Student: The target is bacterial tRNA pseudouridine synthase B: MIPSILLLDKPRGLTSFQLVDTVKRKFKLNKVGHTGTLDPIATGLLILLLEEATRFAEFFVRLPKTYITKIVLGAITDTYDAEGTILERRDVNVSCEDVAKLLPNFTGRILQKPPPYSAKKVGGVRAYELARKGLEVPLKPVEVEVYSAKLLECNLPQVVLEFEVSGGTYIRSLAHDIGLALRCGAYVSELRRTKIGDFSVSMALSYERLNSLEDLWGVIIPIWEAMSFLPAVSLRTKEARLFRNGAKIRAEAKHYGYVRVFWDEEFLGVGLLEGGFLKPYRLMPLK

The starting minibinder is: MSKKERMLERLEEMYEYLIHQLKSIIKYKENGDKKRAKYAQEIFEDSLKHFIRMLKKFLKELKK

The two are predicted to dock like this:
């Protein structure tokens, strides 16, 4: 199988791991990875990496994400979503206009505390493990970037928002913080990831269609095409031999940053253009 | 495995991929899914251009 990605529309209730395992077993793949989990409550775009493509996961993890979320005002839960236990209820005395006027305060670079039920580590222990035991979860705020926040629908106490955010942003934390700023509390009742970079869930394979497929060839994207958000460079044979052996190559730097590296149209991996040199960063395995 | 054998293996993989992509485009058009058909066709065209370049490189290798 060509090293590739698969775009899936994850249904509610399945873990990202369960979906990875289903694809791996059904299509008899040796390696399958993903590019960022979706909680079981969440739906939408999950990018799977197939075979040697798993080596390039980090380049997708750092892409911007777009989410549509339904939040419920007037309550706070321990998980910051509808699967949690309600800790507090408050009257909802705000208007839809109040919600809309607040959203600019949640755009740009902001500090965000990860939710208690998250994979973040505190003193070598994952936050969700502490939270499950009822222990205090002392999480530190992390800088994230919110590129846009839009009010799509407002039927109080329910509000539908669209967020475009940097990698590692927790929509559950955004909802919680918005609820606190409105002085009524909020939690996530629905969450759907609609985009990762330029990949749209509208192009994704549904779970139902996944079950009826005989093979993946017609629905995969080769990894070198999937990473077309990175520029390409081509090496001559002597340069390619050196590059594959870990050596940096003198390069006229038209670009700074990560690039896809080719030799005779064969994808070699990702290199880093820096200081007049092309350095190997992540290589395809030699066969 | 020789360079020629490796290049031919890559060509065979891309050929199979291209044929399956054409089948997907046909299926999307039959189902009236214009958005997916257009997206799949764009991917196919880029992959086809890449395949043609691979083939040209292989033909040059055969001259050596």
């Amino acid at each position: 199988m060509i090293p590739s990605i698969l775009l899936l529309d994850k249904p509610r209730g399945l873990t990202s791991f369960q979906l990875v395992d289903t694809v791996k077993r059904k299509f008899k793949l040796n390696k399958v990875g993903h590019t960022g989990t979706l909680d079981p409550i969440a739906t939408g775009l999950l990018i799977l990496l197939l075979e040697e493509a798993t080596r390039f996961a980090e380049f997708f993890v750092r892409l911007p994400k777009t989410y549509i979320t339904k939040i419920v005002l007037g309550a706070i839960t321990d998980t910051y979503d509808a699967e949690g236990t309600i800790l507090e209820r408050r009257d909802v005395n705000v208007s839809c206009e109040d919600v809309a006027k607040l959203l600019p305060n949640f755009t740009g670079r902001i500090l965000q505390k990860p939710p208690p039920y998250s994979a973040k580590k505190v003193g070598g222990v994952r936050a969700y493990e502490l939270a499950r035991k009822g222990l205090e979860v002392p999480l530190k705020p992390v800088e994230v970037e919110v590129y846009s926040a839009k009010l799509l629908e407002c039927n109080l106490p329910q509000v539908v928002l669209e967020f475009e955010v940097s990698g590692g942003t927790y929509i559950r934390s955004l909802a919680h913080d918005i609820g606190l700023a409105l002085r009524c509390g909020a939690y996530v009742s629905e969450l759907r990831r609609t985009k990762i970079g330029d990949f749209s869930v509208s192009m994704a394979l549904s779970y139902e269609r996944l079950n009826s497929l005989e093979d993946l060839w017609g629905v995969i994207i080769p990894i070198w095409e999937a990473m077309s958000f990175l520029p390409a460079v081509s090496l001559r044979t002597k340069e390619a031999r050196l590059f594959r052996n870990g050596a940096k190559i003198r390069a006229e730097a038209k670009h700074y940053g990560y690039v896809r590296v080719f030799w005779d149209e064969e994808f070699l991996g990702v290199g880093l253009l820096e200081g007049g040199f092309l350095k190997p960063y992540r290589l395809m395995p030699l066969k | 495995m020789s360079k020629k054998e490796r290049m031919l293996e890559r060509l065979e993989e891309m050929y199979e991929y291209l044929i399956h992509q054409l089948k997907s485009i046909i299926k999307y058009k039959e189902n009236g899914d214009k958005k997916r058909a257009k997206y799949a066709q764009e991917i196919f065209e880029d992959s086809l251009k890449h395949f043609i370049r691979m083939l040209k490189k292989f033909l040059k290798e055969l001259k050596k």

Tutor: Every structure and every shift in binding here is a computer prediction, not a measurement.

Student: The first trial is H50Y. The binder's His50 packs against the target's Trp224 and Glu265, hydrogen bonding to Trp224 and the Glu265 backbone. What happens?

Tutor: Predicted binding is much weaker, with no reliable placement for the binder. Tyrosine probably cannot reproduce those bonds in the same space. The starting design remains the template, our best so far.

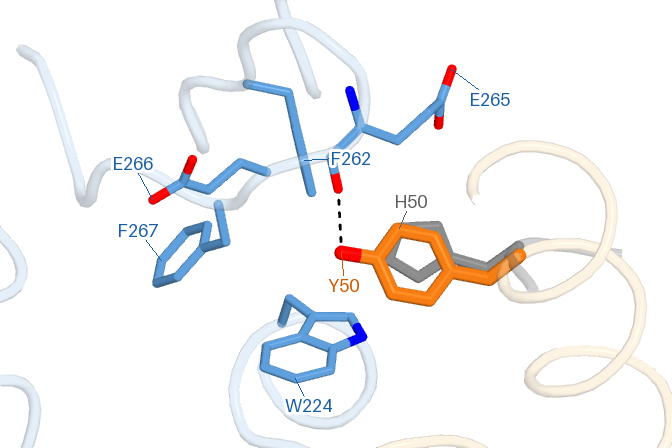
H50Y near the target's Trp224 and Glu265, with the old side chain gray, the new one orange and target residues blue. Dashes in these pictures mark polar contacts in a single prediction; the description keeps to bonds found in a majority of the models.

Student: What about I43R? Our Ile43 rests on the target's Ile221.

Tutor: Predicted binding is stronger, so this becomes the template. Arg43 still touches Ile221. Its long carbon stem may substitute for isoleucine while its charge suits the target's nearby Glu225.

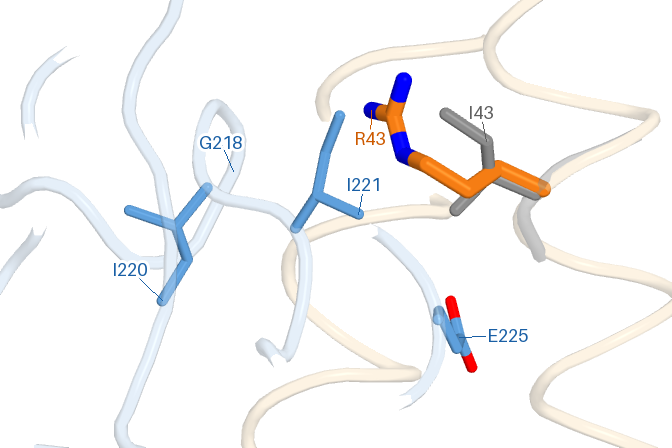
I43R beside the target's Ile221 and Glu225.

Student: And R36M? Our Arg36 hydrogen bonds to the target backbone at Ser202 and Ala204.

Tutor: Stronger predicted binding again, and Met36 joins the template. It packs against the target's Arg209, where a neutral side chain plausibly avoids repulsion. The binder also shifts, bringing its Lys3 to the target's Thr237 and its Arg6 to Trp263 and Asp264 while shedding some contacts with Ile2 and Trp217, so the benefit may not be purely local.

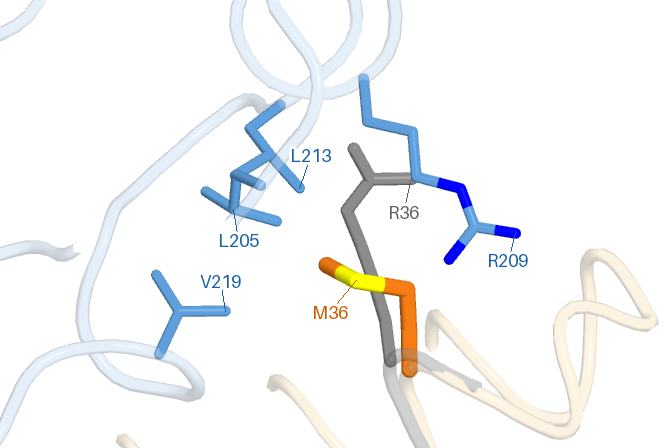
R36M near the target's Arg209 and Val219, with the old binder overlaid on the new pose.

Student: Next is R10E+Y17M+Y39F. Our Arg10 forms a salt bridge with the target's Glu266, Tyr17 lies against Ile2, Trp217, Ile220 and Pro222, and Tyr39 touches Val219.

Tutor: Predicted binding is far weaker, and the binder's position becomes uncertain. Putting an acid beside Glu266 and removing the ring at 17 are both plausible causes, but the trial cannot separate them.

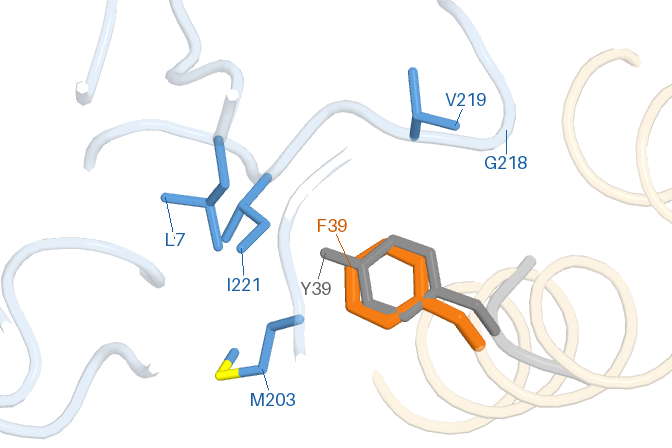
Y39F near the target's Met203, Val219 and Ile221.

Student: How does K27R+D33V+R43Y fare? In the template, Lys27, Asp33 and Arg43 form salt bridges with the target's Glu214, Arg209 and Glu225, respectively.

Tutor: It gives much weaker predicted binding and no dependable arrangement. Valine and tyrosine cannot form salt bridges, which may account for it.

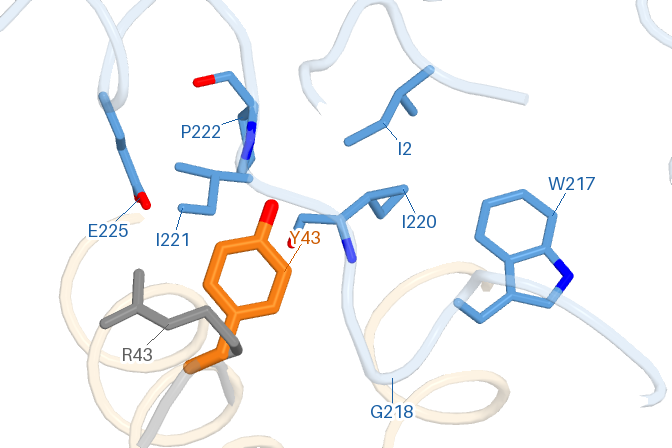
R43Y near the target's Ile221 and Glu225, with the variant overlaid on the earlier pose.

Student: What does K4A do? Our Lys4 has no lasting contact with the target.

Tutor: Predicted binding is essentially unchanged, and the template keeps Lys4. Alanine makes no lasting contact either, so the position probably matters little, although our Arg10 loses its bridge to Glu266.

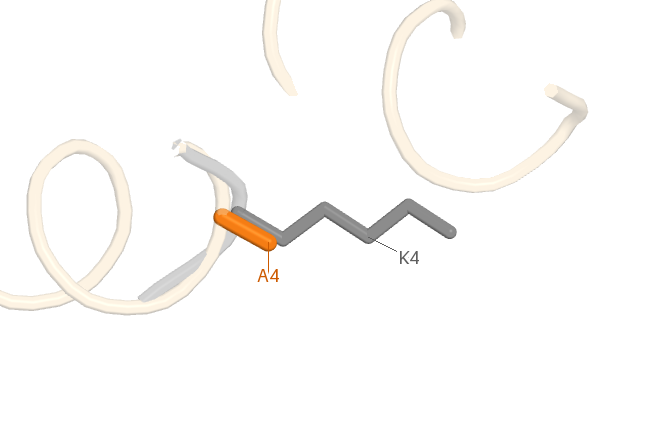
K4A, with no target residue near enough to draw.

Student: Then H20F+R43M+R53N? Our His20 leans on the target's Trp217, Arg43 meets Ile221 and Glu225, and Arg53 pairs with Glu265.

Tutor: Here predicted binding is far weaker, with no trustworthy pose. Removing positive charges that face glutamates could explain it, though the larger ring at 20 might contribute.

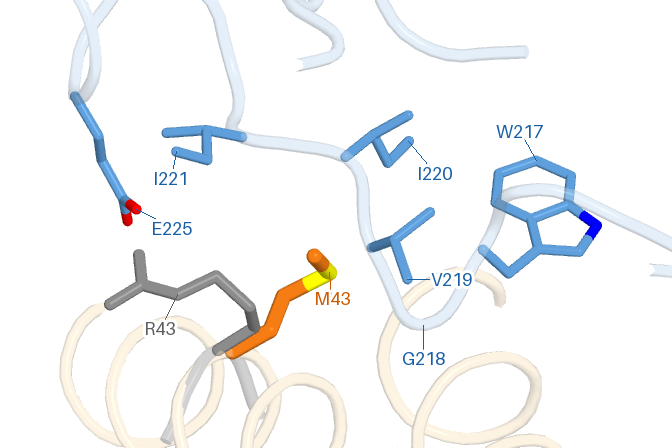
R43M near the target's Ile221 and Glu225, with the variant superimposed on the earlier pose.

Student: And K35F, where our Lys35 only grazes the target's Ser202?

Tutor: Predicted binding is weaker. Phe35 packs against the target's Arg209, and our Tyr39 gains a hydrogen bond to the Met203 backbone. These added contacts do not explain the decline.

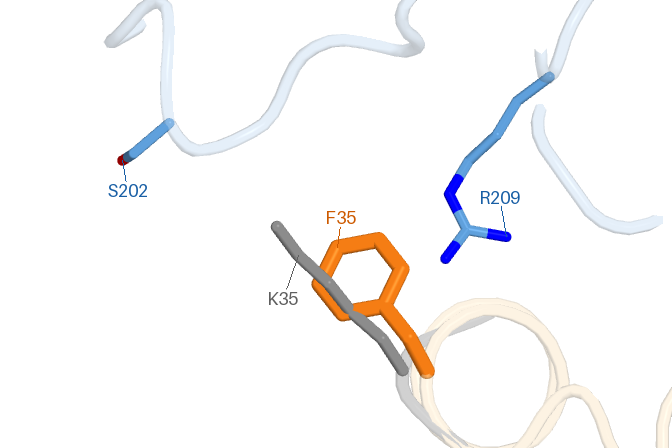
K35F beside the target's Ser202 and Arg209.

Student: What about S47N+H50M+R53K? Our Ser47 brushes the target's Glu225, His50 bonds to Trp224 and the Glu265 backbone, and Arg53 pairs with Glu265.

Tutor: Much weaker predicted binding follows. Asn47 makes only glancing contacts. Met50 and Lys53 still touch Trp224 and Glu265, respectively, but the hydrogen bonds and salt bridge are gone. Together with H50Y, this suggests that packing alone is insufficient here.

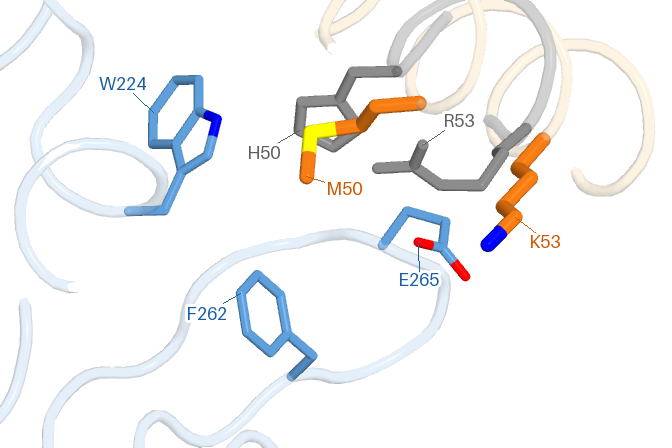
H50M and R53K near the target's Trp224 and Glu265.

Student: Next, K35Q+Y39L+D46H. Our Lys35 skims the target's Ser202, Tyr39 rests on Val219, and Asp46 sits near the similarly charged Glu225.

Tutor: This is far weaker in predicted binding. Gln35 still skims Ser202 and His46 packs against Glu225, but Leu39 leaves Val219 and scarcely reaches Met203. Our Arg6 and Arg43 also lose salt bridges. Those losses may outweigh any relief from removing the acid.

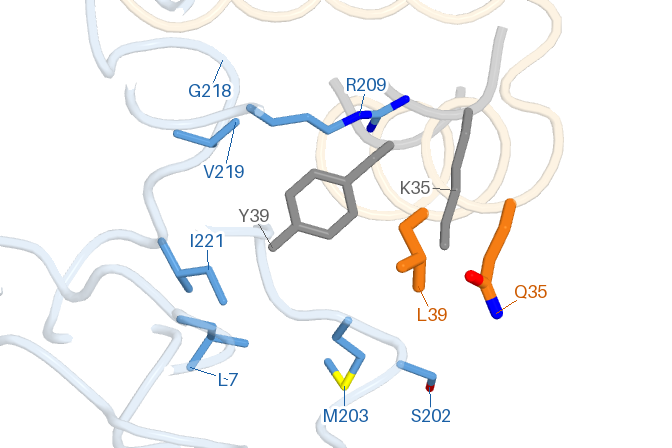
Y39L and K35Q near the target's Ser202, Met203 and Val219.

Student: And E13P+Y28L+S47A? Our Glu13 pairs with the target's Lys287, Tyr28 lies against Leu213, and Ser47 lightly touches Glu225.

Tutor: Predicted binding comes out much weaker. Pro13, Leu28 and Ala47 merely graze the target, and our Tyr39 and Ala40 lose their packing. Proline may distort the first helix, though the lost charge pair and ring could matter too.

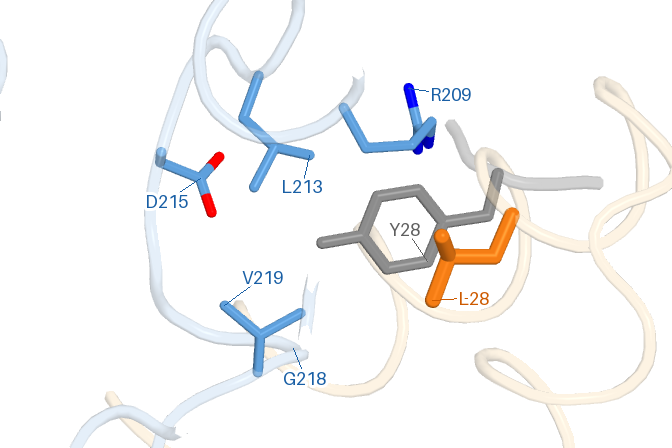
Y28L near the target's Arg209 and Leu213.

Student: What happens with H20V, at our histidine against the target's Trp217?

Tutor: Predicted binding is far weaker, and the binder cannot be placed with confidence. Valine is short and branches next to the backbone, so it may both reach Trp217 poorly and suit the helix less well.

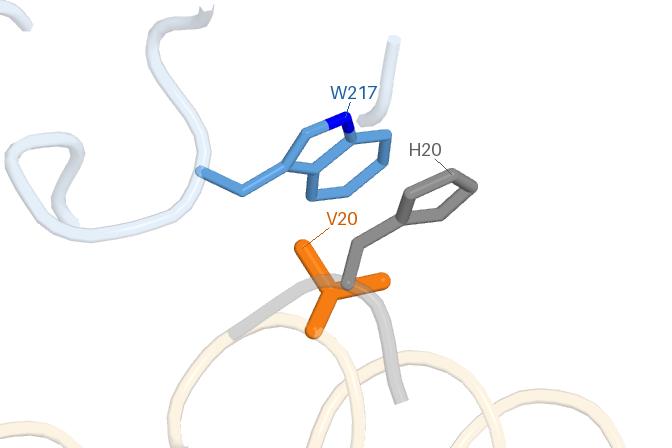
H20V beside the target's Trp217.

Student: How about M7E+Y17F+A40S? Our Met7 touches the target's Asp264, Tyr17 covers Ile2, Trp217, Ile220 and Pro222, and Ala40 sits against Gly218.

Tutor: The result is much weaker predicted binding. Phe17 keeps the same partners, and Ser40 adds a hydrogen bond to the Gly218 backbone. Glu7, however, brings negative charge to Asp264, which loses its bridge to our Arg6 while gaining one to Lys57. Repulsion is a likely but unproven cause.

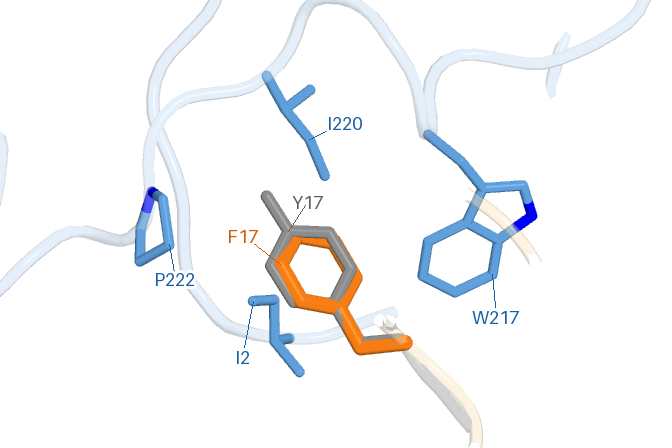
Y17F among the target's Ile2, Trp217, Ile220 and Pro222.

Student: And Q21A? Our Gln21 has only slight contact with the target's Trp217.

Tutor: It leaves predicted binding weaker. Ala21 grazes Trp217 much as before, and our Met14 and Glu16 even gain packing, so the contacts offer no clear reason.

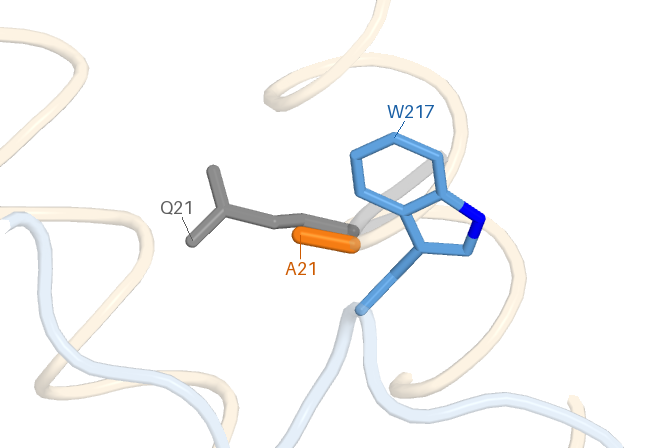
Q21A beside the target's Trp217.

Student: What about R43H, given that our Arg43 touches the target's Ile221 and pairs with Glu225?

Tutor: Predicted binding becomes far weaker. His43 retains Ile221 but offers Glu225 a hydrogen bond in place of the salt bridge, and our Arg6, Met7 and Tyr39 lose contacts. The position seems to need arginine's length and charge.

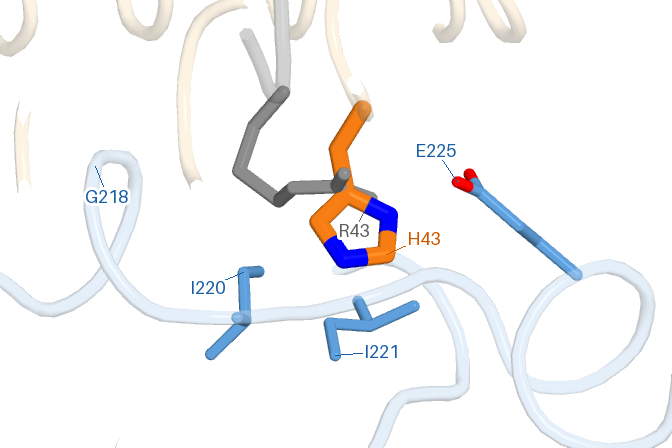
R43H beside the target's Ile221 and Glu225.

Student: Then R10H+H20Y+M54H? Our Arg10 pairs with the target's Glu266, His20 meets Trp217, and Met54 rests on Glu265.

Tutor: Predicted binding is much weaker, and no convincing pose emerges. Losing the charge at 10 or crowding Trp217 could be responsible, but no change is isolated.

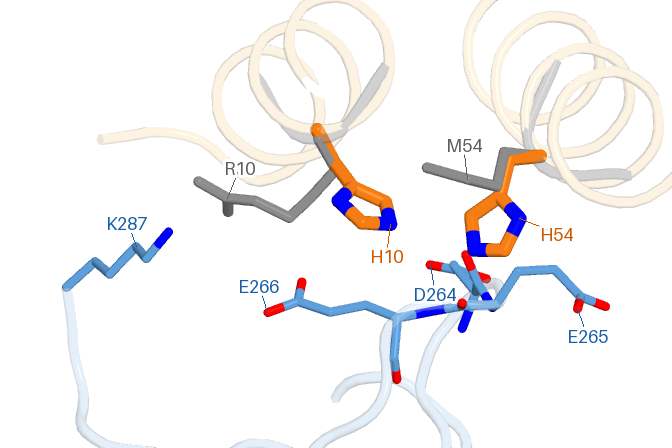
R10H and M54H near the target's Glu265 and Glu266, with the variant overlaid on the earlier pose.

Student: And H20L+M36L+D46R? Our His20 touches the target's Trp217, Met36 touches Arg209, and Asp46 lies near Glu225.

Tutor: Predicted binding is stronger, making this the template. Leu20 keeps the Trp217 contact, Leu36 reaches Val219 as well as Arg209, and Arg46 forms a salt bridge with Glu225. Turning repulsion into attraction and extending nonpolar packing could both help, so the credit belongs to the set.

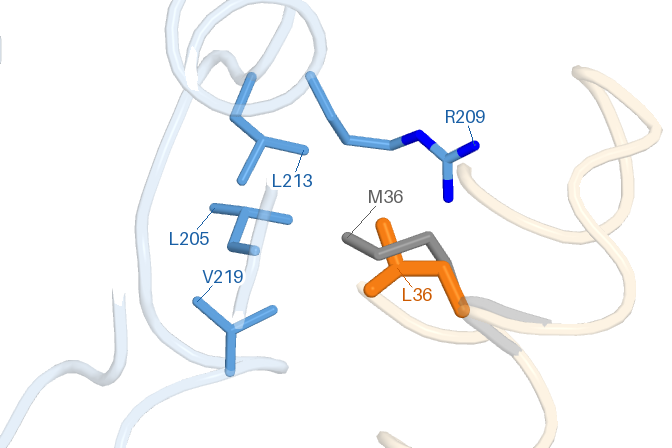
M36L beside the target's Arg209 and Val219.

Student: Which design is best overall?

Tutor: That last one. It carries H20L+R36L+I43R+D46R relative to the start, and its predicted binding is much stronger, with a confidently modelled interface.

Its sequence is: MSKKERMLERLEEMYEYLILQLKSIIKYKENGDKKLAKYAQERFERSLKHFIRMLKKFLKELKK

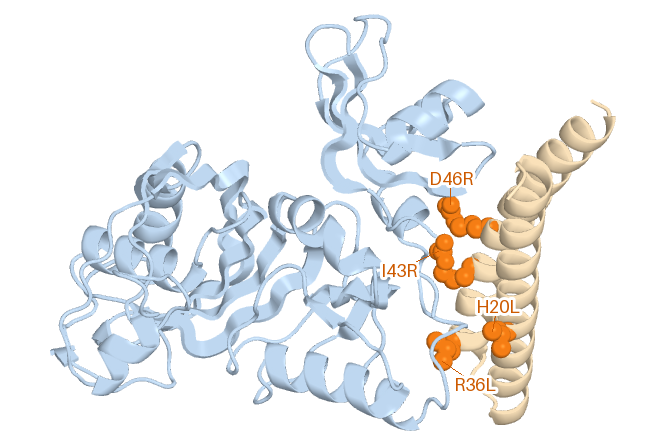
The final complex, with the target pale blue, the binder pale orange and side chains that differ from the start as orange spheres.

Student: So what does this target want from a binder?

Tutor: The predictions favor a nonpolar center with matched charges around it. In the center, the binder's Tyr17 covers the target's Ile2, Trp217, Ile220 and Pro222, Leu20 meets Trp217, and Leu36 and Tyr39 meet Val219. Binder position 36 does better uncharged beside the target's Arg209.

The target's acids suit positive partners: Arg43 and Arg46 for Glu225, Arg53 for Glu265, and Arg6 and Arg10 for Glu266. The binder's His50 supplies a compact ring that hydrogen bonds to Trp224 and the Glu265 backbone.

Single changes argue against tyrosine at binder position 50, histidine at 43, valine at 20, alanine at 21 and phenylalanine at 35. Combined changes argue, less certainly, against acids facing the target's acids, proline within a helix, and giving up the aromatic rings at 17, 28 and 39.